Antibody variants against the sulfur carrier protein ThiS

The surface that this antibody Fv covered on Corynebacterium ThiS ran along the target's last strand and out onto its glycine-tipped tail, taking in parts of the neighbouring strands and loops and the end of a helix. It combined aliphatic side chains with exposed backbone and a few acidic residues.

Target sequence: MKYTLNGEPRTAAGSVTVADVLEEHTGDAAPKGVAVAVNGEVVPASDWSRVIAEGDGLDILIAVQGG

Starting antibody: VH: EVQLVESGGGLVQPGGSLRLSCAASGFTSFAYYMNWVRQAPGKGLEWVGEIAAEFVGGTTHYAESVKGRFTISRDDSKNSLYLQMNSLKTEDTAVYYCARRMFYFPGPGHYTYTFDPWGQGTTVTVSS VL: DIVMTQTPLSLSVTPGQPASISCKSSQSLLSSKGYTGLNWVLQKPGQSPQRLIYEASNRFSGVPDRFSGSGSGTDFTLKISRVEAEDVGVYYCMQILELPTFGQGTKLEIK

The predicted pose of the binder on its target:
């Protein structure tokens, strides 16, 4: 199954959720200071169990100070 | 398709004011840090300021050269970013770009960012 | 207030020949988390700036492999192994360790 993460192509062997991707890249399935958009629309943390579909664009957005 | 389009540039006298707009499409702009960057004629890029994503509190930061004179705001209902420029100086003459901060993950627990996309720019000329 | 200094400010290169651009920062760009806050940006003639290299050495998707970045701390280099006509433009290094600042730019031309 193929999707994009912050504009970069990714492949998953099976079904993955928003929380699964967050854990892989942040180390936490429910990180603080993070927002998520799927196909340009914000997904609230209560919905991070959502399964990522083939061709979805996922953006992980981090709260940082000056970079 | 993700896109940014600036508008509102023009000719203004020193001491005047101008408001620039940046319309976003293909993404929800309030979820992202948004930036203004300018380029004076024949010169390099200069970062002007940022507005943080709403989930971070929408706070703003400015380059010292514009602090107190420029204000960044957003209108979520129009998916747009604004730059209010007051007390304009000839040194403020430039093309003004808006740009979105996008994060990248080179490895687990490791992130960085760049500006992507950039708009096409809008020209501000401050001259007598 | 991190000052970024690029050399040279202008290059004129025969097609097929290599190019090298230096960027030096007034302080280390290594973050407390071990990341290097140095990016390269390209502005082609008449176009908006576009992303090129992140974290000193990583190409963004779609950037040709003839572009390579290297360096750490305060000294960074962008190399083009064989310059092509489409590579003309102004190259900027940009630090993102703090509020962003750019180098002066290096204009690359074909002769």
């Amino acid at each position: 199954m193929k999707y994009t993460l912050n504009g970069e192509p990714r492949t998953a062997a099976g079904s993955v959720t928003v929380a699964d991707v967050l854990e892989e890249h942040t180390g936490d399935a429910a990180p603080k200071g993070v927002a998520v958009a799927v196909n340009g629309e914000v997904v609230p943390a209560s919905d991070w169990s959502r399964v990522i579909a083939e061709g979805d664009g996922l953006d992980i957005l981090i709260a940082v100070q000056g970079g | 398709e993700v896109q940014l389009v600036e508008s509102g540039g023009g000719l203004v006298q020193p001491g005047g004011s101008l408001r620039l707009s940046c319309a976003a499409s293909g993404f929800t702009s309030f979820a992202y840090y948004m930036n203004w960057v300018r380029q004076a004629p024949g010169k390099g890029l200069e970062w002007v300021g940022e507005i943080a994503a709403e989930f971070v509190g929408g706070t703003t930061h400015y380059a010292e050269s514009v602090k107190g004179r420029f204000t960044i705001s957003r209108d979520d209902s129009k998916n747009s970013l604004y730059l209010q420029m007051n007390s304009l100086k000839t040194e403020d003459t430039a093309v003004y770009y808006c740009a979105r901060r996008m994060f990248y993950f080179p490895g687990p627990g490791h992130y960085t960012y760049t500006f992507d996309p950039w708009g096409q720019g809008t020209t501000v000329t401050v001259s007598s | 207030d991190i000052v970024m200094t690029q050399t040279p400010l202008s290059l004129s290169v025969t097609p097929g020949q290599p190019a090298s651009i230096s960027c030096k920062s007034s302080q280390s760009l290594l973050s407390s988390k071990g990341y290097t806050g140095l990016n390269w940006v390209l502005q082609k003639p008449g176009q908006s700036p576009q992303r090129l290299i992140y974290e000193a050495s990583n190409r963004f998707s779609g950037v040709p492999d003839r572009f390579s970045g290297s360096g750490s701390g305060t000294d960074f280099t962008l190399k083009i192994s064989r310059v092509e006509a489409e590579d003309v433009g102004v190259y900027y290094c940009m630090q993102i360790l703090e509020l962003p600042t750019f180098g002066q730019g290096t204009k690359l031309e074909i002769k």

All structures and binding outcomes described here were computed, and none was measured. Residues are numbered sequentially along each chain, not by an antibody numbering scheme.

In the starting model, the three heavy-chain CDR loops supplied nearly all the contacts, while light Arg51 in the framework formed a salt bridge with target Glu8. Each design was made from the running best, initially the starting antibody, and compared with it.

1. Heavy A52R left predicted affinity about the same. Heavy Ala52, in CDR-H2, had no consistent contact with the target, and the much longer arginine only brushed target Val64, Gly66 and Gly67. Coming within reach of the tail was apparently not enough to help, and the swap was set aside.

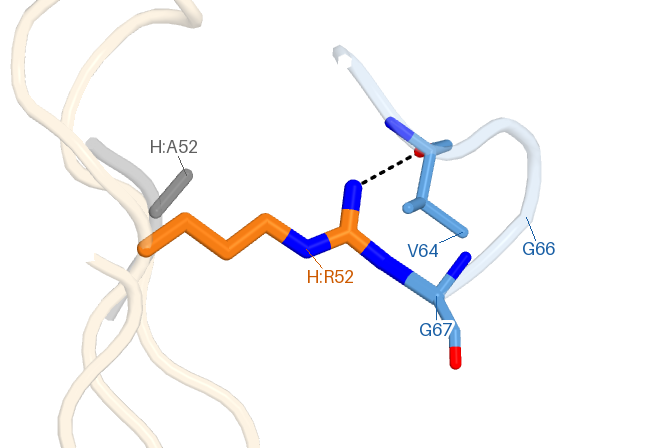
Heavy A52R is shown with the old side chain in gray, the new one in orange, and target Val64, Gly66 and Gly67 in blue. Only one of the repeated predictions is pictured each time, with dashes for its possible hydrogen bonds; the text goes by what most predictions agree on, which may be fewer bonds.

2. With light L99F, predicted affinity rose. The leucine in CDR-L3 had only grazed target Gly66, whereas phenylalanine lay against both Gly66 and Gly67. Glycine leaves its backbone accessible to a flat ring, though this comparison alone could not show that the new packing caused the gain. This design became the running best.

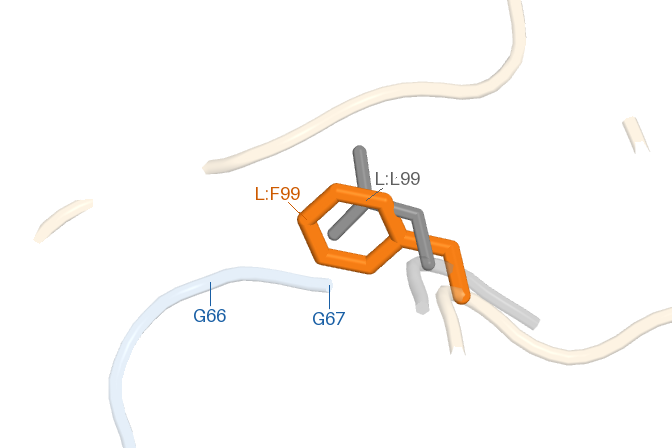
Light L99F is shown beside target Gly66 and Gly67.

3. Heavy T28K, Y32V and Y111W together lowered predicted affinity. In CDR-H1, heavy Thr28 had hydrogen-bonded to the backbone of target Gly40, while heavy Tyr32 had hydrogen-bonded to target Asp59 and rested against Asp59 and Leu61. Heavy Tyr111, in CDR-H3, had contacted target Ile62. The variant could not be placed reliably on the target, so its contacts were unknown. Valine lacks tyrosine's reach and hydroxyl, a plausible cost, but no single swap could be blamed and none was kept.

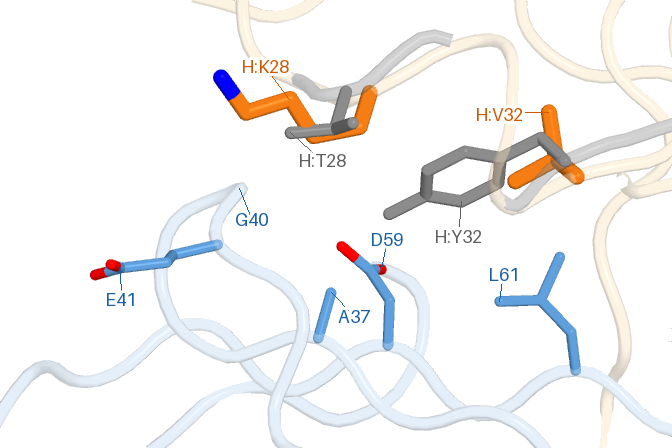
Heavy T28K and Y32V are shown with target Ala37, Gly40, Glu41, Asp59 and Leu61.

4. Predicted affinity held steady after heavy A53G. Neither alanine nor glycine at this CDR-H2 position made lasting contact with the target. Elsewhere, light Ser61 gained a hydrogen bond to target Glu8, with no evident net benefit. The running best kept its alanine.

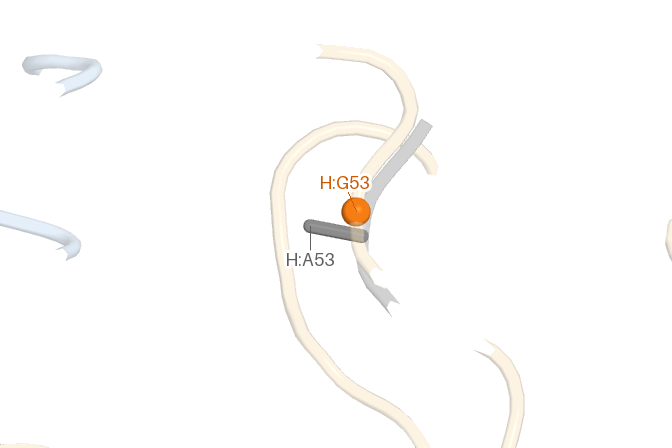
Heavy A53G is shown with no target residue near enough to be drawn.

5. Heavy Y111F made little difference to predicted affinity. Tyrosine had leaned on target Ile62, and phenylalanine contacted both Ile62 and Val64. Because the swap removed the hydroxyl and preserved the ring, it suggested that the hydroxyl contributed little against these aliphatic residues. Tyrosine stayed.

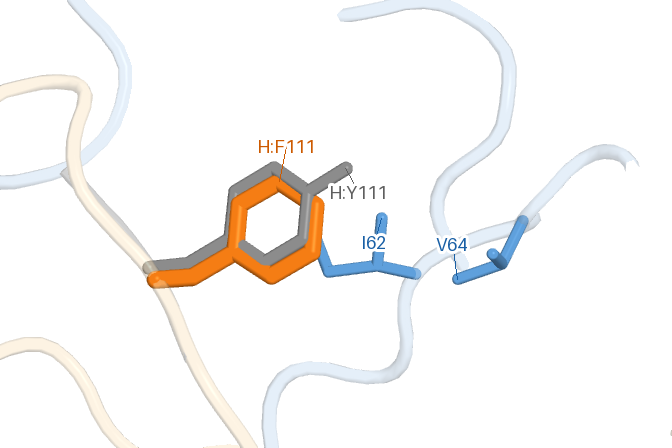
Heavy Y111F is shown next to target Ile62 and Val64.

6. Light F99R left predicted affinity essentially unchanged. The ring's packing against target Gly66 and Gly67 disappeared, and arginine found no stable contact in its place. That packing therefore seemed dispensable, and the contacts did not explain why arginine matched phenylalanine when leucine had not. Light Phe99 was retained.

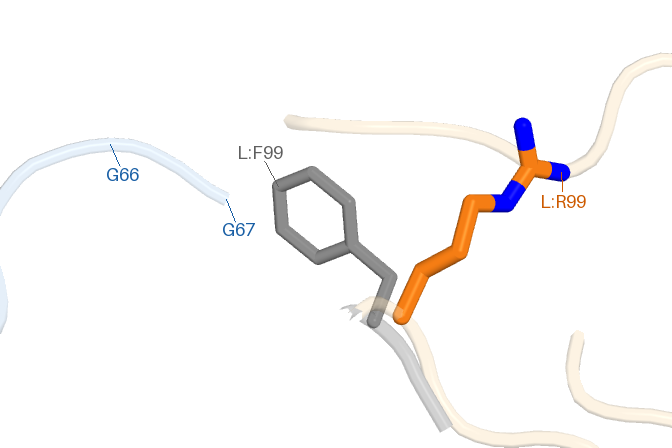
Light F99R is shown with target Gly66 and Gly67.

7. After heavy G26L, predicted affinity stayed level. Glycine at this CDR-H1 position had skimmed target Asn39 and Gly40, and leucine did no more. The extra hydrophobic bulk probably had little to bury at this edge of the interface, and the swap was not carried forward.

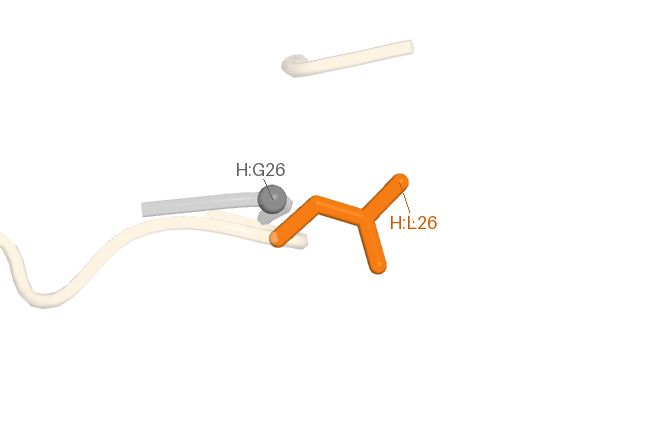
Heavy G26L is shown without target residues, none being close enough to draw.

8. Predicted affinity rose when heavy A52R and V56A were combined with light A56V. Where alanine had made no steady contact, heavy Arg52 now hydrogen-bonded to the backbone of target Val64 and Gly66. Heavy Ala56, also in CDR-H2, kept valine's contact with target Ala63, and light position 56, in CDR-L2, engaged the target neither before nor after. Light Ser61 gained a hydrogen bond to target Glu8, while light Phe99 lost its packing against target Gly66. Arginine is a good donor to exposed backbone carbonyls, but A52R alone had been neutral in design 1. The changed surroundings may have let it settle onto the tail, so the credit belonged to the combination. All three swaps entered the running best.

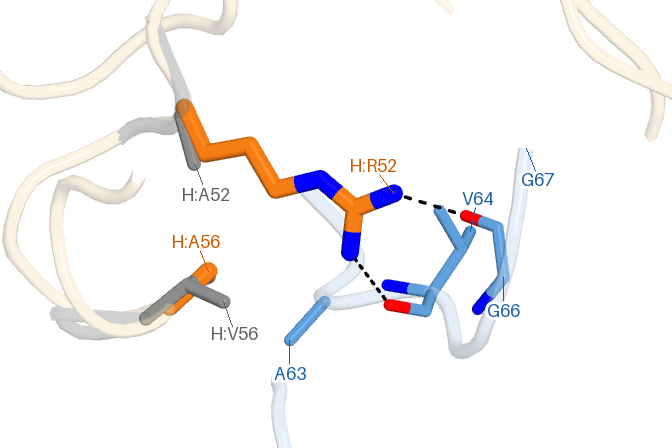
Heavy A52R and V56A are shown with target Ala63, Val64, Gly66 and Gly67.

9. Heavy F55I made predicted affinity fall sharply. This CDR-H2 phenylalanine had spanned two stretches of the target, Val34 and Ala35 on one side and Leu61, Ile62 and Ala63 on the other. Isoleucine contacted target Gly33, Val34, Ala35 and Ala63 but no longer reached Leu61 or Ile62. Both side chains are hydrophobic, so the loss probably reflected size and shape: a shorter, branched group could not cover the same patch. The swap was discarded.

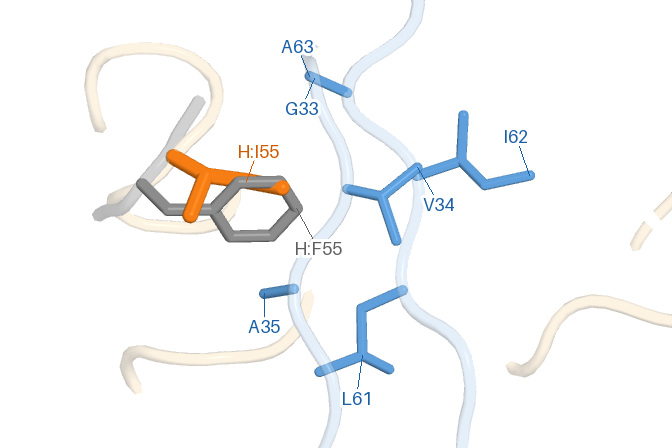
Heavy F55I is shown among target Gly33, Val34, Ala35, Leu61, Ile62 and Ala63.

10. Heavy Y104L, F105E and Y111I brought a large fall in predicted affinity. Of these CDR-H3 rings, heavy Tyr104 had lain against target Glu8, heavy Phe105 against target Leu5, His25, Ile60 and Ile62, and heavy Tyr111 against target Ile62. No dependable bound structure emerged for the variant. Placing a charged glutamate in a largely nonpolar patch was likely costly, but its effect could not be separated from the loss of the other rings. The running best was unchanged.

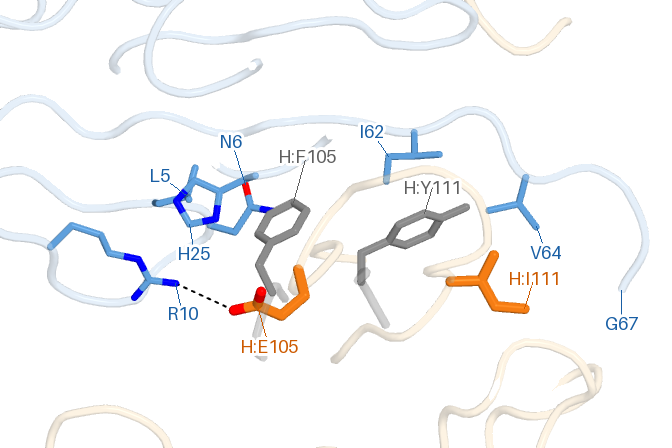
Heavy F105E and Y111I are shown with target residues including Leu5, His25, Ile62 and Val64.

11. With heavy R52A, F105Y and Y111F, predicted affinity fell. Heavy Ala52 gave up arginine's hydrogen bonds to the tail. Heavy Tyr105 still met target Ile60 and Ile62 but lost Leu5 and His25, and the backbone hydrogen bond between heavy Gly109 and target His25 also disappeared. Heavy Phe111 added contact with target Val64, heavy Tyr33 with target Ala63, and light Phe99 with target Gly66, without making up the difference. Since Y111F alone had been neutral, the missing arginine, the added hydroxyl at heavy position 105, or both were the likelier causes. None of the swaps was kept.

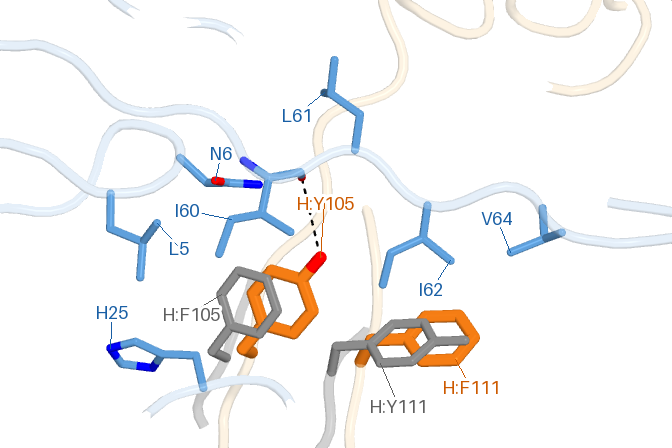
Heavy F105Y and Y111F are shown with target residues including Leu5, His25, Ile60, Ile62 and Val64.

12. Heavy A31I and M102S, together with light F99L, lowered predicted affinity steeply. In CDR-H1, heavy Ile31 packed against target Val42 and Leu61, which alanine had only grazed. In CDR-H3, however, the short heavy Ser102 lost methionine's contacts with target Asn6 and Asp59, and light Leu99 lost the ring's contact with target Gly67. The light-chain swap reversed an earlier gain, but a gap at heavy position 102 or crowding at heavy position 31 could also have contributed. The design was dropped.

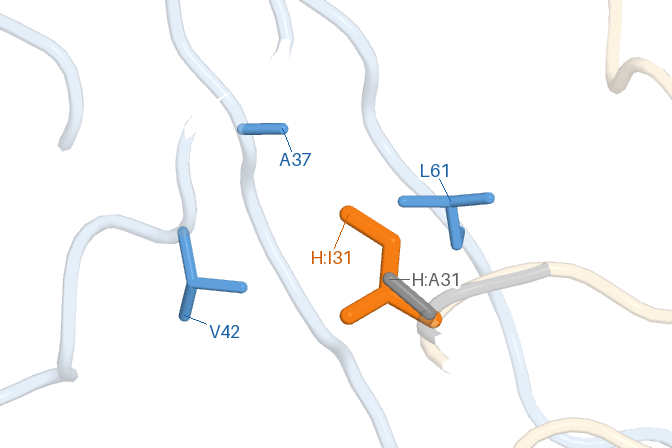
Heavy A31I is shown beside target Ala37, Val42 and Leu61.

13. Heavy F55A caused a large fall in predicted affinity. Of the ring's broad footprint, only a faint touch on target Ala63 remained. The losses also spread: heavy Tyr33 and Phe103 stopped packing against target Val64, and light Phe99 against target Gly67. Together with design 9, this suggested that heavy Phe55 filled its patch in a way smaller side chains could not, and that bulk here helped position the tail for other residues. Phenylalanine stayed.

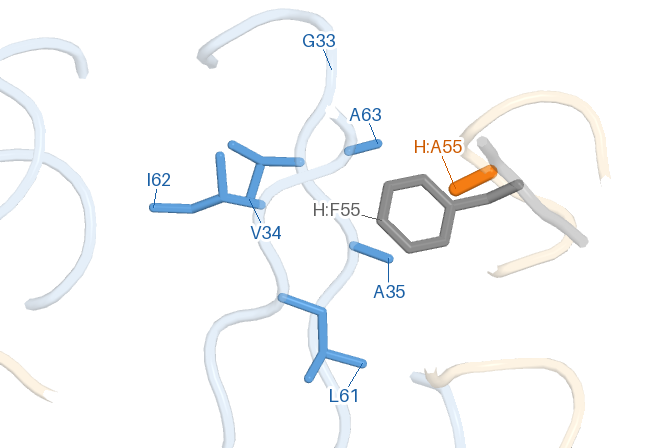
Heavy F55A is shown with target Gly33, Val34, Ala35, Leu61, Ile62 and Ala63.

14. Heavy F103I lowered predicted affinity. The backbone of this CDR-H3 residue still hydrogen-bonded to target Asn6, but where phenylalanine had covered target Leu61, Ile62 and Val64, isoleucine reached only Ile62. Reduced nonpolar coverage was the likely cause, and the swap was not adopted.

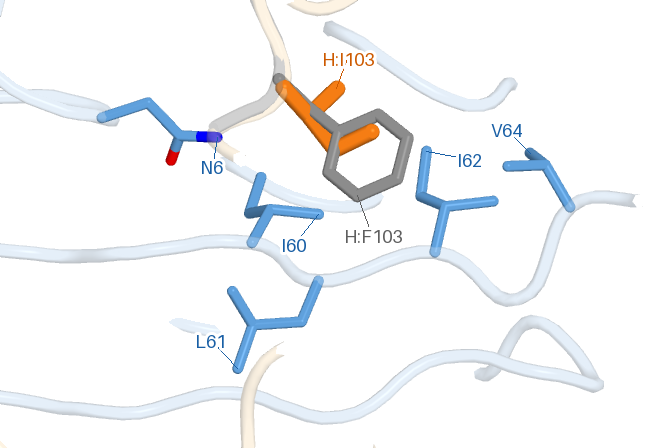
Heavy F103I is shown with target Asn6, Ile60, Leu61, Ile62 and Val64.

15. Light I96V raised predicted affinity. Neither residue at this CDR-L3 position had a persistent target contact, yet new interactions appeared elsewhere. Heavy Thr28 hydrogen-bonded to target Glu41, heavy Tyr33 hydrogen-bonded to the backbone of target Ile62, and heavy Tyr111 packed against target Val64. A slightly smaller side chain may have allowed the heavy-chain loops to settle differently. The swap joined the running best.

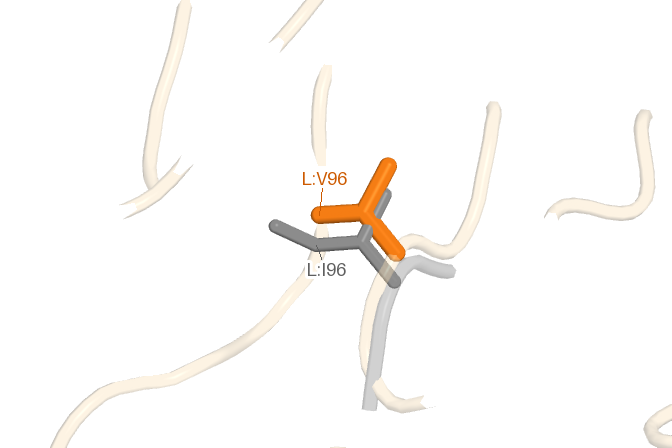
Light I96V is shown with no target residue close enough to appear.

Design 15 was the best overall, with a confidently modelled interface and predicted affinity far above that of the start. It carried heavy A52R and V56A and light A56V, I96V and L99F.

Final antibody: VH: EVQLVESGGGLVQPGGSLRLSCAASGFTSFAYYMNWVRQAPGKGLEWVGEIRAEFAGGTTHYAESVKGRFTISRDDSKNSLYLQMNSLKTEDTAVYYCARRMFYFPGPGHYTYTFDPWGQGTTVTVSS VL: DIVMTQTPLSLSVTPGQPASISCKSSQSLLSSKGYTGLNWVLQKPGQSPQRLIYEVSNRFSGVPDRFSGSGSGTDFTLKISRVEAEDVGVYYCMQVLEFPTFGQGTKLEIK

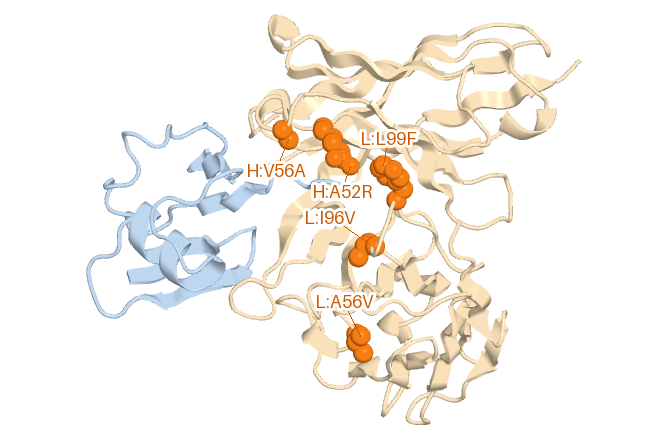
The whole final complex is shown with the target in pale blue, the antibody in pale orange, and side chains that differ from the start as orange spheres.

Against ThiS, the predictions favored aromatic rings over the hydrophobic stretch from target Ile60 to Val64. The clearest cases were heavy Phe55 and Phe103, where isoleucine was no substitute. Support for heavy Phe105 came only from combined swaps, and heavy position 111 accepted tyrosine or phenylalanine. Around this core, the favored designs kept heavy Thr28 and Tyr32 for hydrogen bonds to target Gly40 and Asp59, heavy Met102 against target Asn6 and Asp59, and heavy Tyr104 and light Arg51 at target Glu8, although none was varied alone.

At the tail, the predictions favored heavy Arg52 as a donor to the target backbone, in combination with heavy Ala56 and light Val56. They also preferred phenylalanine or arginine to leucine at light position 99, and valine to isoleucine at light position 96. They argued against shrinking the central rings and, less directly, against putting charged or polar groups on the nonpolar patch or shortening the side chains that reached target Asp59.